# Fitting a minibinder to a MORN repeat protein

The surface this binder covers is a stretch of strands and neighboring loops, where hydrophobic side chains lie among polar and charged ones. It belongs to a MORN repeat variant from Avibacterium.

Target sequence: MKKWLIIPAVLSLSSCTYLTCLDNFDGAVLPQCQKQQQQQPQEITSIDQVPEENRRIPKFKIEGEKDGPYITKAGNGRTLKTILKNGYFDQYVDIYHPNGKLHSHTPVKMGVPEGWSTGYTEQGKLRTKALYEKGRIIRAQLYNEKGEMIKELK

Starting binder, 70 residues with three helices: MSNLEKFKEKLEKKRKELKESLLFGPMGAPGVMEMFLSIIKKETGVSEEDFDKVYDEVMKEYEERYKKLQ

Co-folded model of the target and the binder:
């Protein structure tokens, strides 16, 4: 049995894209994934590190739903609420924690984020902010549990 | 291909796109991954149980990255 290389899952920026370690290693639990190909996720330090054509997110759109208020589950007991217009998320996307407190608020226009998006912990503390201009993130902020900004990208 | 397999494939493609668009991980815009996950859930018809498992895996990864930034 040959060992396999493990890399950090989908968070790796490298071209090595092992989604999971395949565990078919009967009798050859070779070392875990190869360490020299194991890369911890590298967080960017500036928006300039992202190619300009990659700074815009795809539009948020679904099919098969009528216009108007839309509610769906967003994972692990979270609830997503928006307004659908021609299948696009429109006006806002609000996501709520299982305890009913706001998880995030994102202004959107026809599937395109525009303005400040904010994210909160289950205790209602600010954790993230991101500024959108026509679907491009142009500023991002991260906060610790003491309410202090620990990182900003511009 | 099962609905779960379709979901994972679409999620991986979307996460790659989000990474290239600066929206991945703890520095990504709040709620963006959840928005795409809900869209992919509807597209694939994945069960709520399987959806929650994948969501937990993704968010555990993001939480680990967040802790390293402190």
């Amino acid at each position: 049995m040959k060992k396999w290389l493990i890399i950090p899952a989908v968070l790796s920026l490298s071209s090595c894209t092992y989604l999971t370690c395949l565990d078919n290693f009967d009798g050859a639990v070779l070392p875990q994934c190869q360490k020299q190909q194991q890369q911890q996720p590298q967080e960017i330090t500036s928006i300039d590190q992202v190619p300009e054509e990659n700074r815009r997110i795809p539009k948020f759109k679904i099919e098969g739903e009528k216009d108007g208020p839309y509610i769906t589950k967003a994972g692990n007991g979270r609830t997503l609420k928006t307004i659908l217009k021609n299948g696009y998320f429109d006006q806002y996307v609000d996501i709520y924690h299982p305890n009913g407190k706001l998880h995030s608020h994102t202004p959107v226009k026809m599937g395109v984020p525009e303005g400040w998006s904010t994210g909160y912990t289950e205790q209602g503390k600010l954790r993230t902010k991101a500024l959108y201009e026509k679907g491009r993130i142009i500023r991002a902020q991260l906060y610790n549990e003491k309410g202090e900004m620990i990182k900003e990208l511009k | 291909m099962s609905n779960l397999e379709k979901f994972k494939e679409k999620l991986e493609k979307k996460r790659k796109e989000l990474k290239e668009s600066l929206l991945f991980g703890p520095m990504g815009a709040p709620g963006v991954m959840e928005m795409f996950l809900s869209i992919i859930k509807k597209e694939t018809g994945v069960s709520e149980e399987d959806f929650d498992k994948v969501y937990d895996e993704v968010m555990k990864e993001y939480e680990e990255r967040y802790k390293k930034l402190q």

All structures and binding outcomes here are computer predictions, not measurements. Each round alters the parent sequence, the best design so far.

Round 1. Binder V32, in helix 2, rests against target F60. What does V32I do? Prediction: it is harmless, and the parent sequence stays. Isoleucine keeps F60 and reaches target Y132, suggesting room for another carbon but little reward.

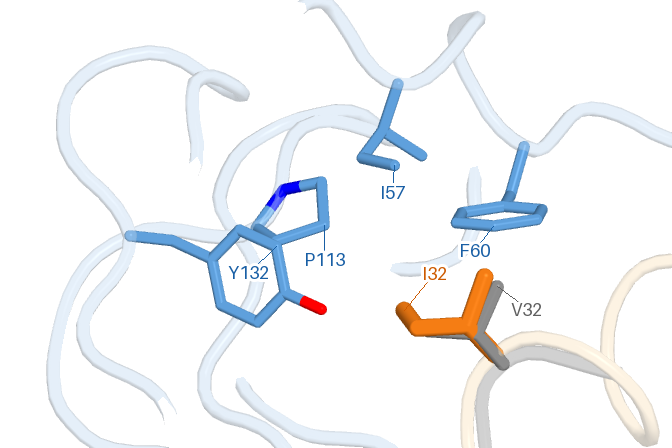
V32I, with the old side chain gray, the new one orange, and target I57, F60 and Y132 blue. In every panel, a dashed line is a polar contact in that particular model; the text counts only contacts that most of the models share.

Round 2. Binder E12 grazes target V10, S38 skims target T72 and L80, and R65 forms a salt bridge with target E43. How do E12L, S38L and R65M fare? Prediction: the calculation is indifferent, so none is kept. L12 meets target T20 and L38 packs against T72 and L80, while M65 has no lasting partner. Added packing may offset the lost charge pair.

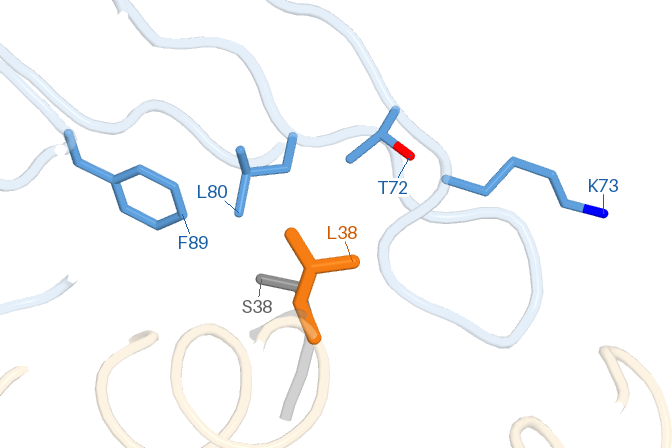
S38L beside target T72, K73, L80 and F89.

Round 3. Binder E34 hydrogen-bonds to target H103, K42 pairs with target E65, and E61 has no steady contact. What about E34W, K42Q and E61F? Prediction: they greatly destabilize the complex. W34 lies against target A74, L80 and F89, Q42 hardly engages, and F61 finds target L30. Losing two polar links may outweigh the new aromatic packing, though no single change can be blamed.

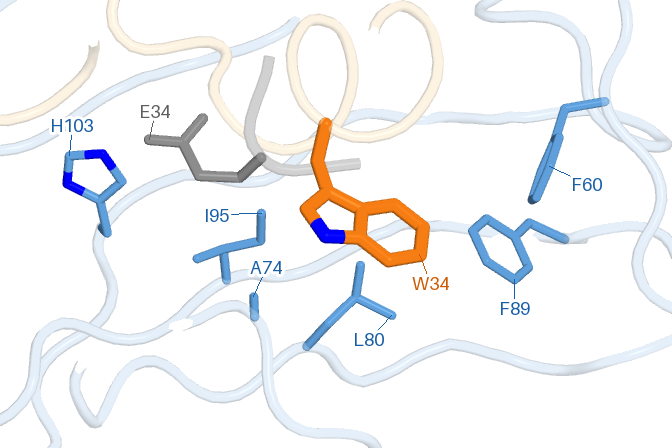
E34W among target A74, L80, F89, I95 and H103.

Round 4. Binder G31, in helix 2, only brushes target I95, H103 and S104. What follows from G31I? Prediction: it is favored by the calculation and joins the parent sequence. Isoleucine packs against S104, and the binder shifts so that its L23 replaces its L22 against target I47 and V50. The side chain probably fills space over the strand, and may support the helix better than flexible glycine.

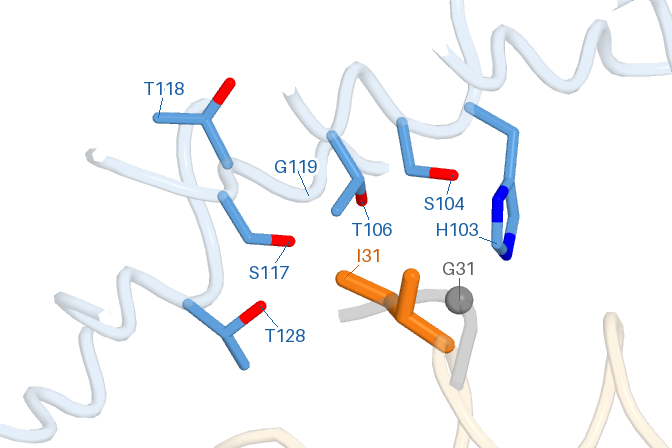
G31I with target H103, S104, T106 and S117.

Round 5. Binder L18 and S38 lightly touch target P58 and L80, respectively, while F24 leans on target I57. Do L18M, F24H and S38A matter? Prediction: the set is harmless but is not adopted. M18 sits more closely on P58, H24 leaves I57, and A38 still skims L80, so small gains and losses may cancel.

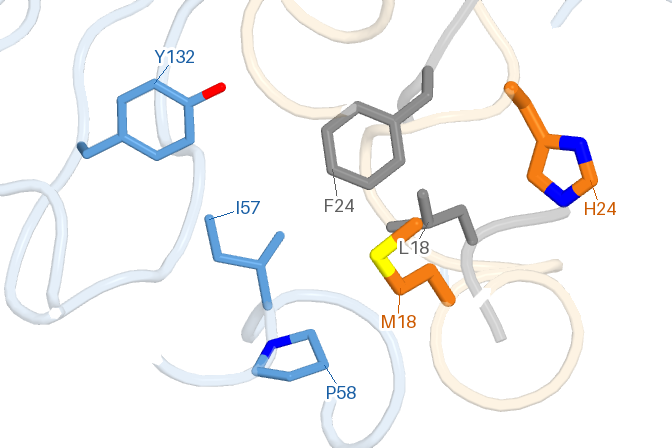
F24H and L18M near target I57, P58 and Y132.

Round 6. Binder S21 contacts target N54, Y55 covers target G75 and N76 while hydrogen-bonding to R78, and Q70 grazes target I150. What comes of S21A, Y55L and Q70K? Prediction: they are strongly disfavored by the calculation. No reliable bound arrangement emerges. Leucine lacks tyrosine's ring and hydroxyl, making Y55L a plausible but unproven cause.

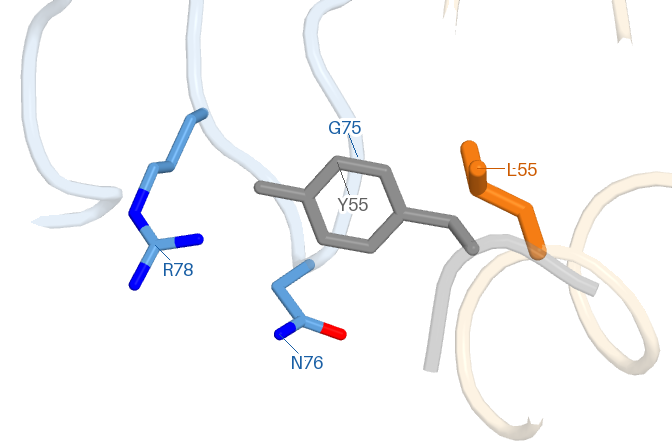
Y55L with target G75, N76 and R78.

Round 7. Binder L4, L22 and K60 currently have no consistent target partners. What happens with L4K, L22A and K60V? Prediction: the combination is harmful. A22 touches target I44, but binder I31 slides off target S104 and V32 leaves target F60. The cost may come indirectly, from repositioning helix 2.

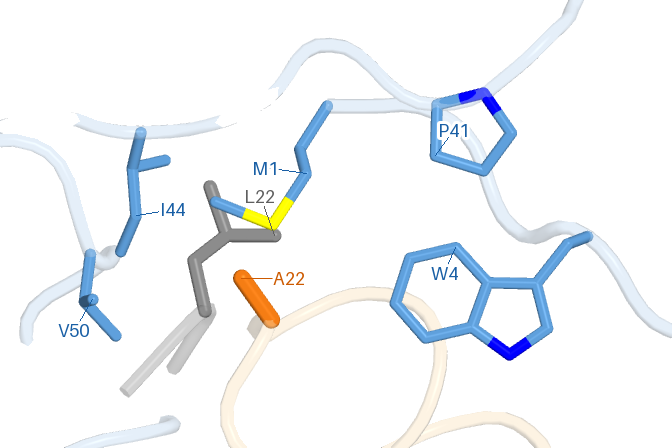
L22A near target P41, I44 and V50.

Round 8. In the binder's loop, G25 is unengaged, while M27 lies on target A140, L142, K151 and L153. K8, in helix 1, has no steady partner. How do K8R, G25V and M27E compare? Prediction: stability is about unchanged, and the parent sequence stands. V25 takes over L153 and E27 forms a salt bridge with K151, perhaps balancing a lost backbone hydrogen bond to target T128.

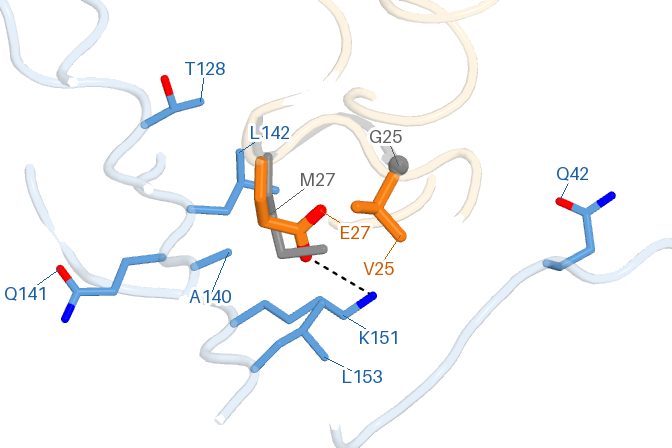
M27E and G25V with target A140, L142, K151 and L153.

Round 9. Binder M35 nestles among target F60, V93 and T106. Does M35I make a difference? Prediction: it is neither favored nor disfavored, and is left behind. Isoleucine trades T106 for target F89, so this largely hydrophobic patch seems to accept either shape.

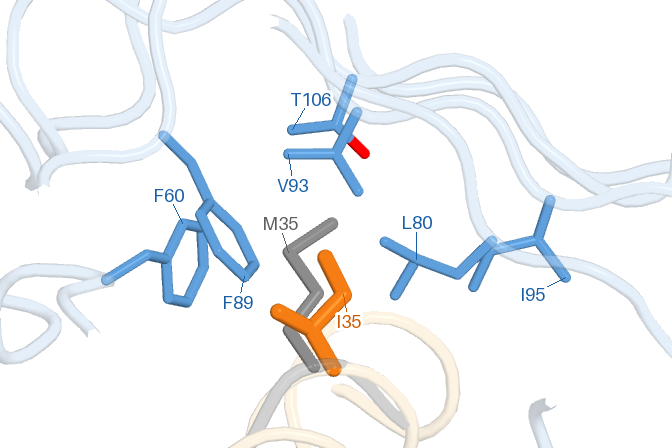
M35I among target F60, F89, V93 and T106.

Round 10. Binder L4, in helix 1, makes no steady target contact. What does L4K do alone? Prediction: it destabilizes the complex. Lysine also finds no partner, yet the binder docks differently. Direct contacts don't explain this; leucine may support the binder's own fold. This change could also account for round 7.

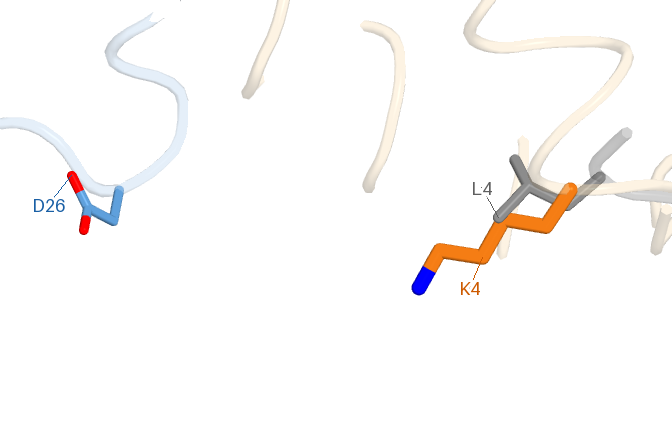
L4K with target D26.

Round 11. Binder K41 hydrogen-bonds to the backbone of target K73. How does K41S fare? Prediction: the calculation disfavors it. The shorter serine loses touch with the target, and binder K42 no longer packs against target E65. The K73 bond also vanishes harmlessly in rounds 1 and 2, so serine's weaker helix preference may contribute.

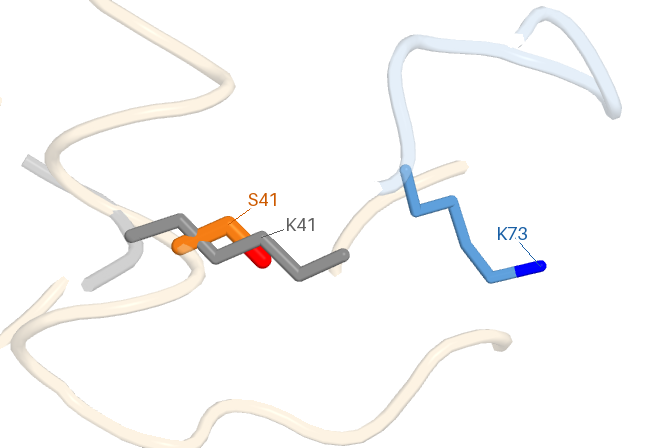
K41S beside target K73.

Round 12. Binder F36 packs against target I57, P58 and F60. What does F36Y bring? Prediction: it is harmless, with too little effect to be kept. Tyrosine hydrogen-bonds to the backbone of P58 but gives up I57, apparently an even exchange.

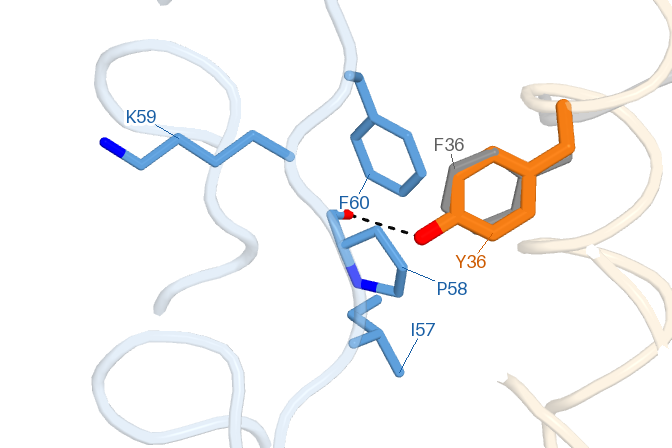
F36Y with target I57, P58, K59 and F60.

Round 13. Binder L18 grazes target P58, F51 rests on target G75, and E61 is unengaged. What about L18M, F51Y and E61R? Prediction: the effect is neutral, leaving the parent sequence in place. M18 meets P58, Y51 moves to target A74, and R61 only brushes target L19 and nearby residues. The altered contacts seem to add little overall.

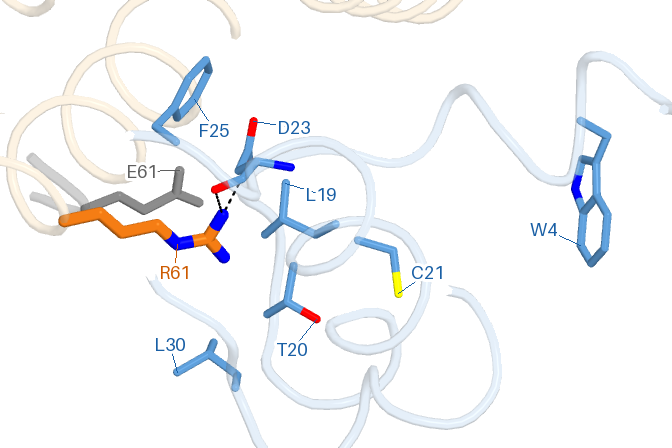
E61R near target L19, T20 and L30.

Round 14. Binder S21 touches target N54, K41 bonds to target K73's backbone, and K60 lacks a regular partner. Where do S21L, K41Q and K60I lead? Prediction: together they are harmful. L21 reaches target I57 and I137, but Q41 and I60 make no lasting contact. Losing K41 may be responsible, as in round 11, though it is not isolated here.

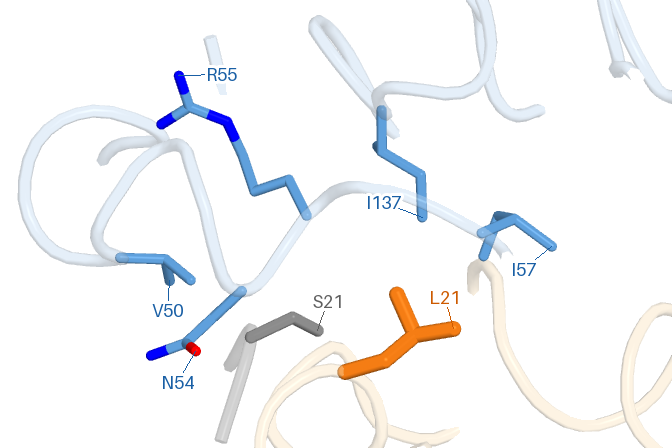
S21L with target N54, I57 and I137.

Round 15. Binder L22 has no steady contact, M27 lies on the target patch around K151, and F36 covers target I57, P58 and F60. How do L22G, M27E and F36Y combine? Prediction: they stabilize the complex, and all enter the parent sequence. G22 makes only glancing contact, E27 pairs with K151, and Y36 hydrogen-bonds to P58's backbone. Earlier variants carrying M27E or F36Y are neutral, so glycine may let the loop settle around these interactions, but the credit belongs to the set.

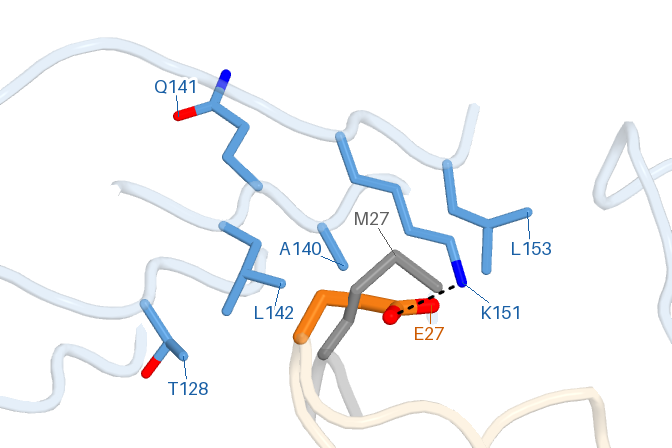
M27E among target A140, L142, K151 and L153.

Round 16. In binder helix 3, F51 touches target G75, Y62 has no steady partner, and R65 pairs with target E43. What do F51P, Y62V and R65Y do? Prediction: they are severely harmful and are discarded. The binder cannot be placed with confidence. Proline may break the helix, although the other changes could contribute.

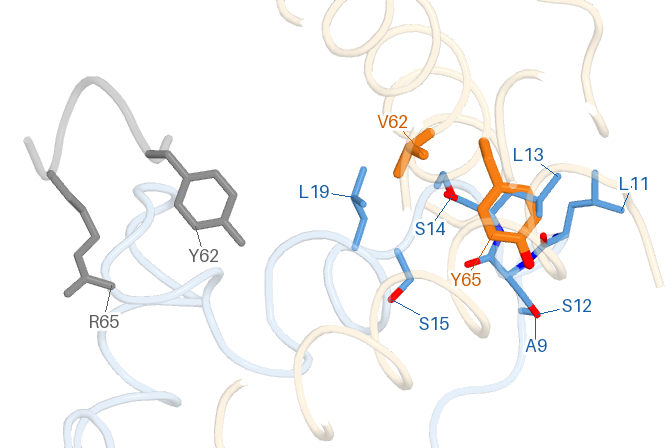
R65Y and Y62V laid onto the parent sequence's pose, with target L11, S12, L13 and L19.

The best design comes from round 15. It carries L22G, M27E, G31I and F36Y, and the calculation favors it far above the start.

Final sequence: MSNLEKFKEKLEKKRKELKESGLFGPEGAPIVMEMYLSIIKKETGVSEEDFDKVYDEVMKEYEERYKKLQ

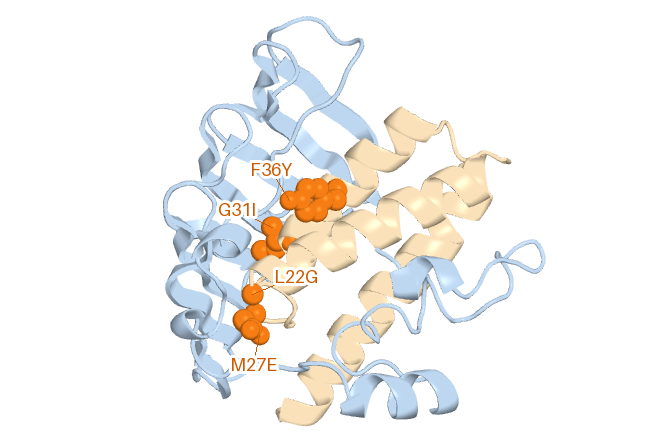
The final complex, with the target pale blue, the binder pale orange, and side chains that differ from the start as orange spheres.

What does this target want? The predictions favor a hydrophobic face on binder helix 2: I31 against target S104, with V32, M35, Y36 and I39 gathered around target F60. Isoleucine at binder position 31 is the only change predicted to help on its own, and positions 32 and 35 tolerate it too.

Around that face, the favored design pairs charges: binder E27 with target K151, E34 with R78, K42 with E65, E63 with R127, and R65 with E43. Binder tyrosines 36, 55 and 66 combine packing with hydrogen bonds to the target's backbone, and glycine at 22 is favored alongside E27 and Y36.

The predictions argue against lysine at binder position 4 and serine at 41. With less certainty about the individual causes, they also warn against removing the E34 and K42 charges together, replacing Y55 with leucine, or putting proline into helix 3.